Side chains at the interface of a minibinder and an O-methyltransferase

A tyrosine stands out on one helix of our target, an O-methyltransferase from Succinivibrionaceae, offering both a ring to lean on and a hydroxyl for hydrogen bonding. The binder is a helical miniprotein of 85 residues. Every structure and binding change described here is computed, not measured.

Target sequence: MTQKNYNDISAVDALKTAQYLAVSPFIFQAVAAMKKKGLLSHFGKMSKNESVTKLELCEISGLNDYAVSVLIDLAVAADLVIRNDDNSFSPTKIIHYLANDRMTNVNFDFSSELCYEGLGYLTESLQTGTPKGLKVFTSSCSTIYPYLSSLPENARKAWFSFDHYYSDNVFSVMLPLVFKEKHFSHINDIGGNTGKFALAVAEYSKDTKVTIIDLPQQCELAKDNIRKHGLEDRIDTYPVNILEESAKLPNQGDLWWMSQFLDCFSMDQIEEILTMVYNAMSEDSMVAISEVFGDKQSNDIASLVIEANSLYFSSMANGVSRFYHSDEFVNLVEKIGFKVHRMMDHVGLAHTLLLLTK

Starting binder: MRLTKEEVRKLGLDLLETIDDNGDDSVHVFFQEIITYVIRETKDEDVREELKEISEEVFRLILKGELDRNEVREYVRYLLEVLER

Predicted structure:
């Protein structure tokens, strides 16, 4: 909720919001407990006109009267459920979203299973430029990325569900938009990981080839995935560590694609990467960048979610990156020498598609 | 939380361009943002009540996985027209 002027909110509403924020960790953990004990899903299945008794909530959760009373009284005070005149309880739209909305569940699990404990080290992470919250899971890695497959099961599921939700769902809307510009014969998929975008391209445009540019380890995983789909004649790999001083990009391709790749790097590193792309690309080729920009969301709460999720990069992931704002990105690409051909907001739920030329 | 009229118009036009390719969650979120603005700002009480019913119906349909993109498209076109009244 973005306030434009100091006096846009009353003193009473400001106090209420400040108190809500002060106790928000209690509310978060109460929702997590309700989720773990089956209370959240139960309310999620109820229609708006149905009700449930406290005794029934005890039976559903396996919790005693005290424990259910603690959870349900807070849920009522936080507007998650309605207390009826007969002291039964009914769902709200809020608890229906908490229980049933895929986006909300992805973000909740990401916060609860991956980030909650590690965010206690946020201040130290910001002071040092290192992800101090990562020590909750490992002392042997300087960033989360090599450790992802070794995360505890619930944290791993939360991370990959977040990545899948915000990555895979966007390709189907982005490909038609990109191909409206022209036909592309050869796409360089920078940071293409296991090849999910490359597979989406192969399905969308049968005469387009893709080169996945990533670390050697990721390229080996991508090769296995491509072979499984029978697409070795259309999708290949180019293993490189793009941050190494000796790194070179291929001299090919009419589209250079980077989807949620650059948000893993500092602005200085992004400048280096994009300068390499600029120098490698032909005069008639294009760059497509798909990023989540905090300043380009459809509403204030969507902006809040993106700004909040940036703390994951600080505390858990790498200590140097974030979801950037579009204005600083545009300033950087123009500094390098790119022209902004088109900027398309609201691509998927949270993404902006930035198309560049030389 | 206050989008401007211009921001709502842009959101509506962007939704119309991508509605066939966007996920159900995106369509629903963008639609509810647009219709909530128009409900709040319209001076026509009959339109306001009509739009409240539409908003509630779309909310019910998304929870059931039964969102109809053709209906939502027509609702967005109507909302953009009401926006300019």
């Amino acid at each position: 909720m973005t306030q434009k002027n100091y006096n846009d909110i009353s003193a009473v509403d400001a106090l209420k919001t400040a108190q809500y924020l002060a106790v928000s960790p209690f509310i978060f953990q109460a929702v997590a407990a309700m989720k773990k004990k089956g209370l959240l899903s139960h309310f999620g299945k109820m229609s708006k006109n149905e009700s449930v008794t406290k005794l029934e909530l005890c039976e559903i959760s396996g919790l005693n009267d005290y424990a259910v009373s603690v959870l349900i009284d807070l849920a009522v005070a936080a507007d998650l459920v309605i207390r009826n005149d007969d002291n039964s309880f009914s769902p709200t739209k809020i608890i229906h979203y908490l229980a049933n909305d895929r986006m909300t569940n992805v973000n909740f699990d990401f916060s609860s299973e991956l980030c909650y404990e590690g965010l206690g080290y946020l201040t130290e992470s910001l002071q040092t430029g290192t992800p101090k919250g990562l020590k909750v899971f490992t002392s042997s890695c300087s960033t989360i990325y090599p450790y992802l497959s070794s995360l505890p099961e619930n944290a791993r599921k939360a991370w990959f569900s977040f990545d899948h939700y915000y990555s895979d769902n966007v390709f189907s809307v982005m490909l038609p938009l990109v191909f409206k510009e022209k036909h592309f014969s050869h796409i360089n998929d920078i940071g293409g990981n296991t090849g999910k975008f490359a597979l989406a391209v192969a399905e969308y445009s049968k005469d387009t080839k893709v080169t996945i540019i990533d670390l050697p380890q990721q390229c080996e995983l991508a090769k296995d995935n491509i072979r499984k789909h029978g697409l070795e004649d259309r999708i290949d790999t180019y293993p490189v560590n793009i941050l190494e001083e000796s790194a070179k990009l291929p001299n090919q391709g009419d589209l250079w694609w980077m989807s949620q790749f650059l948000d893993c790097f500092s602005m200085d590193q992004i400048e280096e990467i994009l300068t390499m792309v600029y120098n490698a690309m032909s005069e008639d080729s294009m760059v497509a960048i798909s990023e989540v920009f905090g300043d380009k969301q459809s509403n204030d709460i969507a902006s809040l979610v993106i700004e909040a999720n940036s703390l994951y990069f600080s505390s858990m992931a790498n200590g140097v990156s974030r979801f950037y704002h579009s204005d600083e990105f545009v300033n950087l690409v123009e500094k390098i020498g790119f022209k902004v051909h088109r900027m398309m907001d609201h691509v998927g739920l949270a993404h902006t598609l930035l198309l560049l030329t030389k | 939380m206050r989008l401007t009229k211009e921001e709502v118009r842009k959101l509506g036009l962007d939704l119309l361009e991508t509605i066939d390719d966007n996920g159900d969650d995106s369509v629903h979120v963008f639609f509810q943002e647009i219709i909530t603005y128009v409900i709040r700002e319209t001076k026509d009480e009959d339109v306001r009540e009509e739009l409240k019913e539409i908003s509630e119906e779309v909310f019910r349909l998304i929870l059931k996985g039964e969102l109809d993109r053709n209906e939502v498209r027509e609702y967005v076109r109507y909302l953009l027209e009401v926006l300019e009244r």

Each variant is compared with the parent sequence, meaning the best design so far. At the outset, the model cannot place the binder reliably on the target.

Predicted affinity following the change to arginine in place of the binder's loop residue Asn22 turns out lower. Neither version has a dependable placement, so contacts cannot tell us why.

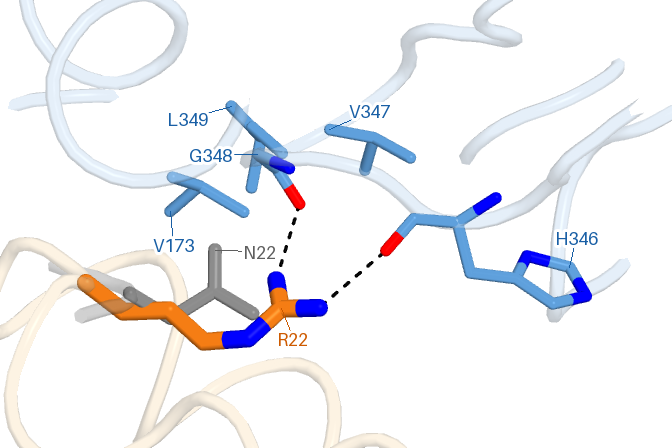
Arginine in place of binder Asn22, with the old side chain gray, the new one orange, and target residues, including His346 and Gly348, blue. Throughout, dashed lines are the polar contacts of just the one model drawn; the text follows the consensus of the predictions, so the two can differ.

Bearing isoleucine in place of Asp21, in helix 1, the binder is predicted to bind with about the same strength. Trading a charge for a branched hydrocarbon leaves the placement unresolved, and the parent sequence stays.

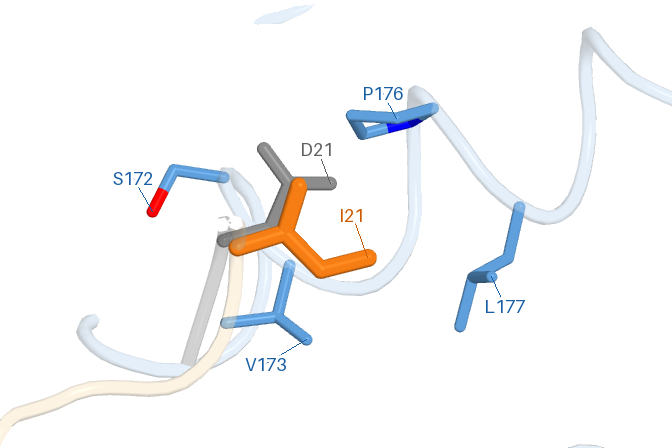
Isoleucine in place of Asp21, with target Val173, Pro176 and Leu177.

Once asparagine is in place of the binder's Met1, affinity is expected to be lower. The terminal loop becomes more polar, but there is no trustworthy interface to explain the loss.

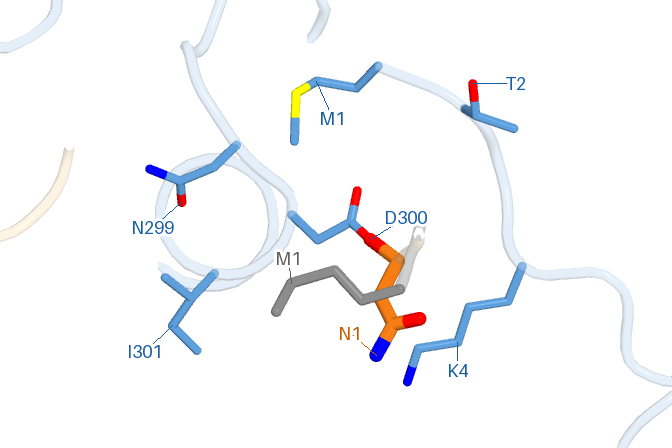
Asparagine in place of binder Met1, with target Met1, Lys4 and Asp300.

For tryptophan in place of Val29, in helix 2, the model expects binding roughly to hold. The much larger side chain does not settle the binder's position, and valine is retained.

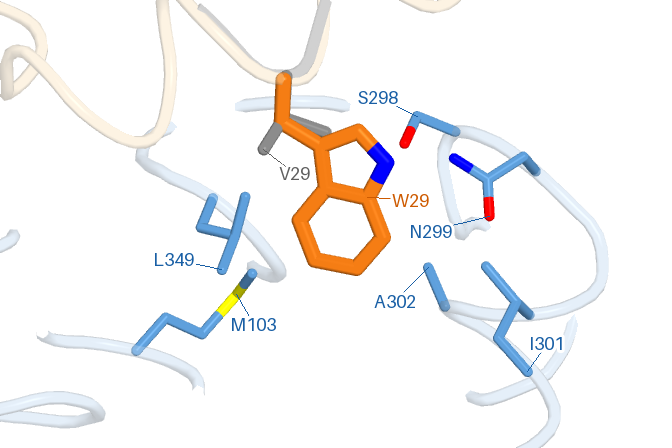
Tryptophan in place of Val29, with target Met103, Ile301 and Ala302.

With aspartate in place of Leu3, in the binder's opening loop, the modelled association seems to hold. The placement is still uncertain, and the starting design remains the parent sequence.

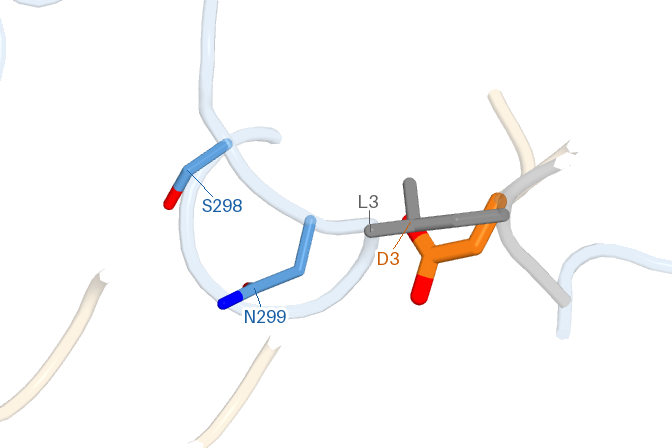
Aspartate in place of Leu3, with target Ser298 and Asn299.

Predicted affinity following three changes, isoleucine in place of Asp21, tryptophan in place of Asp25 and aspartate in place of Phe30, turns out higher. The binder now takes a definite position. Ile21 rests against target Val173 and makes a hydrogen bond, backbone to backbone, with target Gly348. On helix 2, Trp25 lies against target Met103, Ile301 and Ala302, while Asp30 only grazes target Ser298 and Asn299.

A reasonable inference is that the chemistry now matches: nonpolar side chains meet nonpolar patches, and a carboxylate faces a polar loop. Ile21 alone makes little difference, and we cannot divide the credit further. All three changes enter the parent sequence.

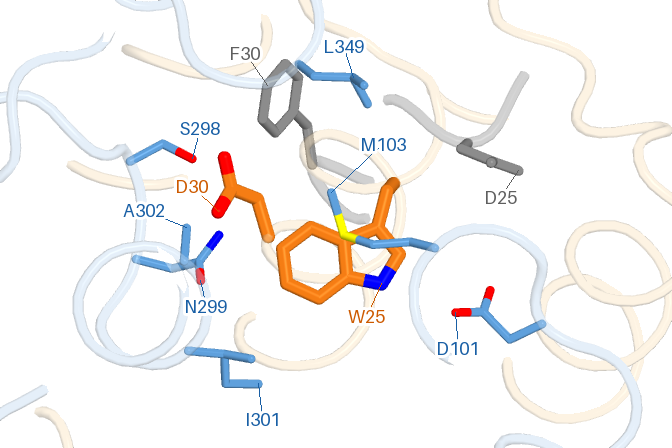
Tryptophan in place of Asp25 and aspartate in place of Phe30, with target Met103, Ser298, Asn299, Ile301 and Ala302.

Bearing histidine in place of Glu7, in helix 1, the binder is predicted to bind less strongly. Glu7 only brushes target Met1 and Lys4, yet with histidine the placement becomes unreliable again. The attraction between glutamate and lysine may matter more than so light a contact suggests. Glu7 stays.

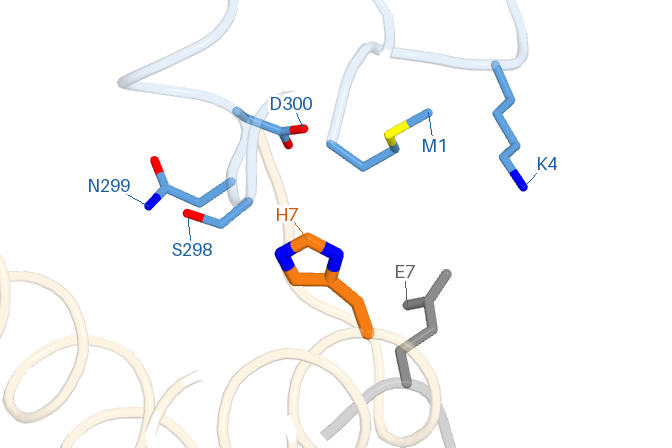
Histidine in place of Glu7, with target Met1 and Lys4.

Once valine is in place of Phe59, in helix 3, affinity is expected to be far lower. The phenyl ring presses against target Lys93 and Tyr97, and without it the model finds no convincing arrangement. Valine is probably too short to reach the lysine's hydrocarbon stem and the tyrosine ring, and it also suits a helix less well. Phe59 is kept.

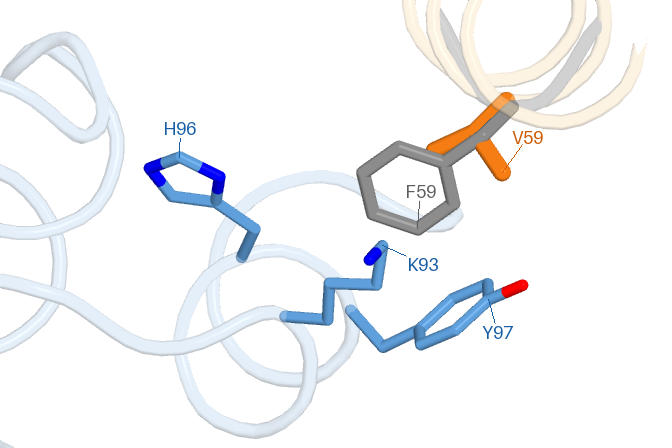
Valine in place of Phe59, laid onto the parent's pose, with target Lys93, His96 and Tyr97.

For leucine in place of Glu33, in helix 2, the model expects binding to rise sharply. Glutamate has no lasting partner on the target, whereas leucine sits against target Asn299. Elsewhere, binder Leu11 comes to rest on target Ser298, Asp30 gains a hydrogen bond to that serine, and Leu63 reaches target His96, although binder Ser26 loses its hydrogen bond to the backbone of target Leu349. Leucine favors helices and carries no charge to bury, which may let the whole binder seat better. It joins the parent sequence.

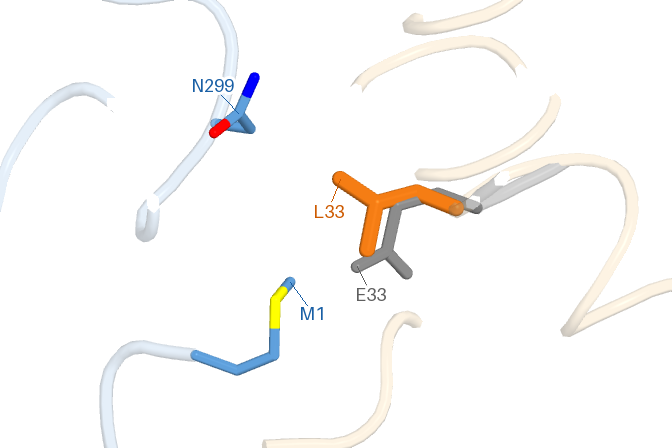
Leucine in place of Glu33, with target Met1 and Asn299.

With tryptophan in place of binder Met1, arginine in place of Glu7 and glutamate in place of the loop residue Gly23, the modelled association seems to deteriorate greatly. Position 1 trades a faint touch on the target's amino terminus for another on its Asp300. Arg7 forfeits the salt bridge that Glu7 now makes with target Lys4. Glu23 hydrogen bonds to target Asn169, but glycine's backbone bond to target Gly348 is gone.

The binder also shifts. Ile21 loses its own bond to Gly348, Thr18 leaves target His346, and Trp25 settles against target Tyr97, Asn100 and Asp101 while giving up a hydrogen bond to that aspartate. Reversing a charge and replacing a flexible glycine are both plausible causes, but neither is isolated. None of these changes is kept.

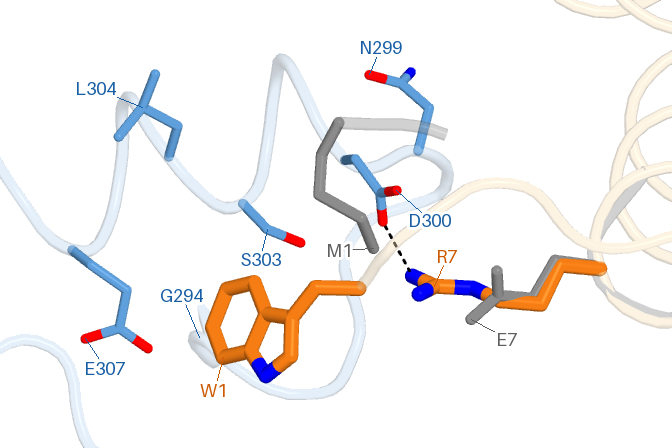
Tryptophan in place of Met1 and arginine in place of Glu7, with the old binder laid onto the new pose beside target Asn299, Asp300 and Glu307.

Predicted affinity following the changes to isoleucine in place of Leu3 and serine in place of Leu11 turns out lower. In the parent sequence, Leu3 leans on target Met1, and Leu11, in helix 1, on target Ser298. Neither replacement keeps a steady contact, and the return of the bond from binder Ser26 to target Leu349 apparently does not compensate. Either change could be responsible, and both leucines stay.

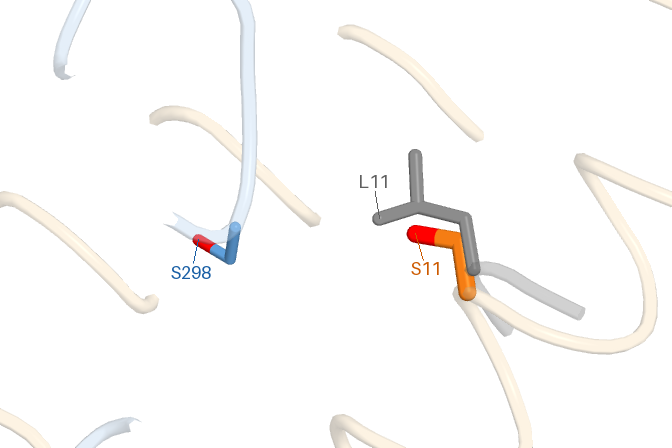
Serine in place of Leu11, with target Ser298.

Bearing histidine in place of Ile62, in helix 3, the binder is predicted to bind more strongly. Isoleucine makes no consistent contact, while histidine forms a hydrogen bond with target Asp101. Its ring can donate a hydrogen bond to a carboxylate, as a hydrocarbon cannot, which probably explains the gain. His62 is carried forward.

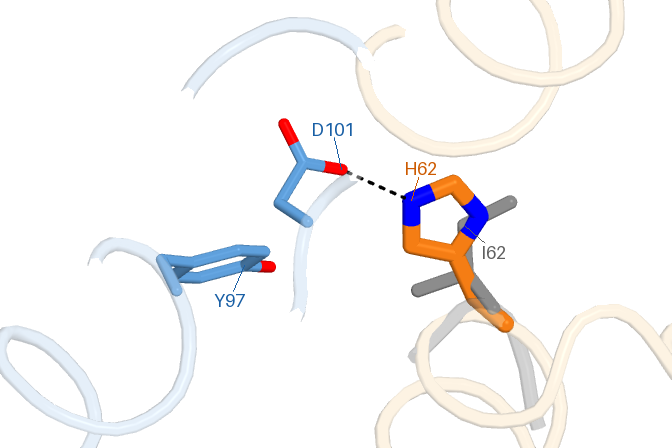
Histidine in place of Ile62, with target Tyr97 and Asp101.

Once methionine is in place of the neighboring Leu63, affinity is expected to be lower. Leucine nestles among target His96, Tyr97, Asn100 and Asp101. Methionine loses His96 and keeps the rest, suggesting that a flexible, unbranched chain fills this space less well. Leucine remains.

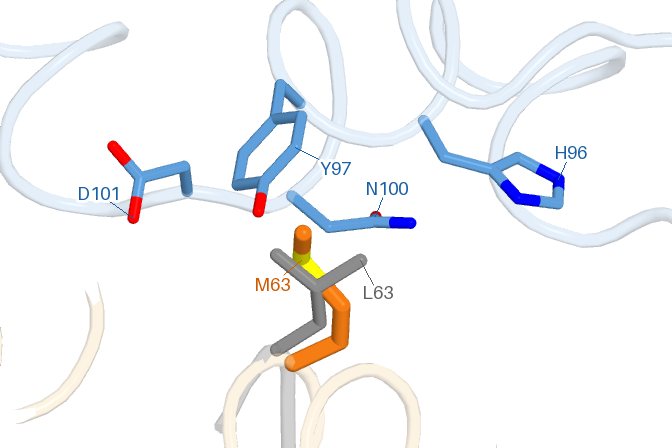
Methionine in place of Leu63, with target His96, Tyr97, Asn100 and Asp101.

For glutamine in place of Val29, the model expects binding to fall. Both side chains touch target Ile301, but that isoleucine loses contact with binder Trp25 and meets Leu33 instead. A polar amide may suit this nonpolar spot poorly, or may disturb the tryptophan. Size alone is hard to blame, since Trp29 is neutral in the unplaced starting design. Val29 stays.

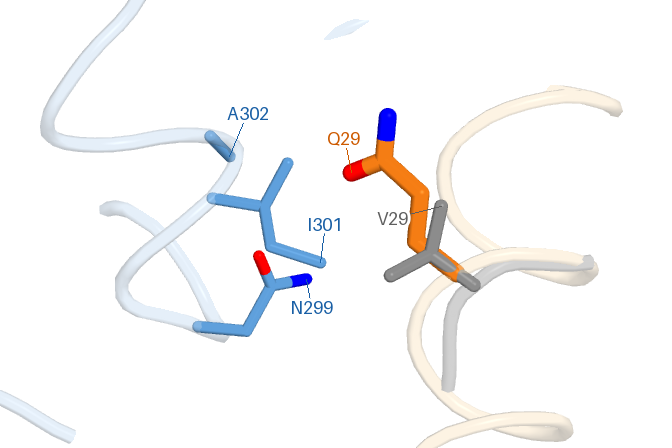
Glutamine in place of Val29, with target Asn299, Ile301 and Ala302.

With glutamate in place of Leu13 and arginine in place of Asn22, the modelled association seems to improve. Position 13, in helix 1, has no stable target contact in either form, and position 22 lies against target His346 in both, so the contacts do not explain the gain. Recall that Arg22 alone is unfavorable in the starting design. Either its effect depends on the surrounding sequence or Glu13 supplies the benefit. Both enter the parent sequence.

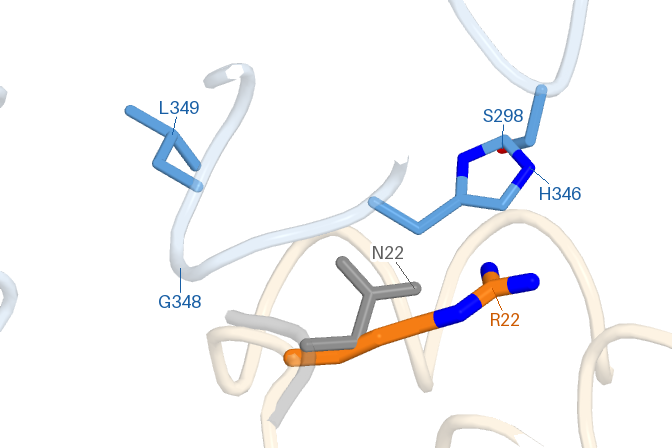
Arginine in place of Asn22, with target His346, Gly348 and Leu349.

Predicted affinity following the change to tyrosine in place of Leu63 turns out lower. Of leucine's partners, tyrosine retains only target Asn100, and a new contact between binder Met1 and target Ile301 does not offset the loss. Taken with the methionine variant, this suggests that the site prefers leucine's compact, branched shape. Leu63 is kept.

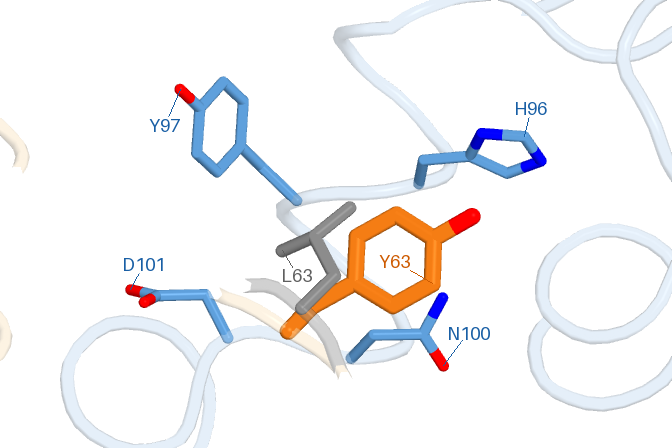
Tyrosine in place of Leu63, with target His96, Tyr97, Asn100 and Asp101.

The best design overall carries Glu13, Ile21, Arg22, Trp25, Asp30, Leu33 and His62. Its interface is confidently modelled, and its predicted binding is far better than that of the start.

Final binder: MRLTKEEVRKLGEDLLETIDIRGDWSVHVDFQLIITYVIRETKDEDVREELKEISEEVFRLHLKGELDRNEVREYVRYLLEVLER

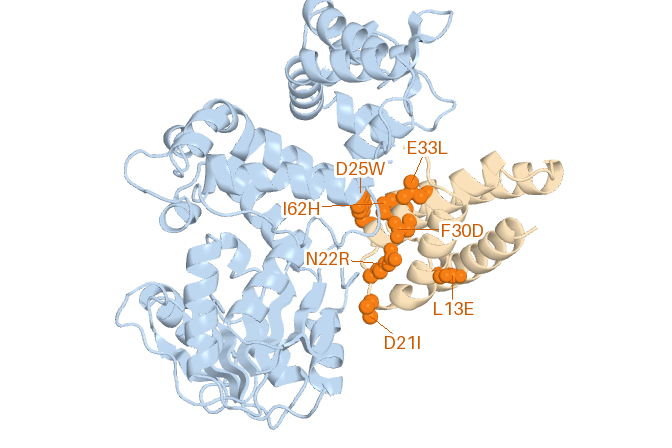
The whole final complex, with the target pale blue, the binder pale orange, and side chains that differ from the start as orange spheres.

What, then, does this target want? Around its Tyr97, the predictions favor an aromatic ring at binder position 59, leucine at 63, and a hydrogen bond donor such as histidine at 62, facing target Asp101. Binder His28 bonds to Tyr97 and Glu56 pairs with target Lys93, though neither is varied here.

Across the nonpolar patch at target Met103, Ile301 and Ala302, the favored designs carry tryptophan at 25 with valine at 29. At target Ser298 and Asn299, they offer aspartate at 30 for hydrogen bonding and leucines at 11 and 33 for packing. They also keep a negative charge at 7 for target Lys4, and Ile21 and Gly23 for backbone bonds to target Gly348, though the support for positions 11, 21, 23, 25 and 30 comes from combined changes.

The predictions argue against a small side chain at 59, a longer or bulkier one at 63, a polar amide at 29, glutamate at 33, and loss of the acid at 7.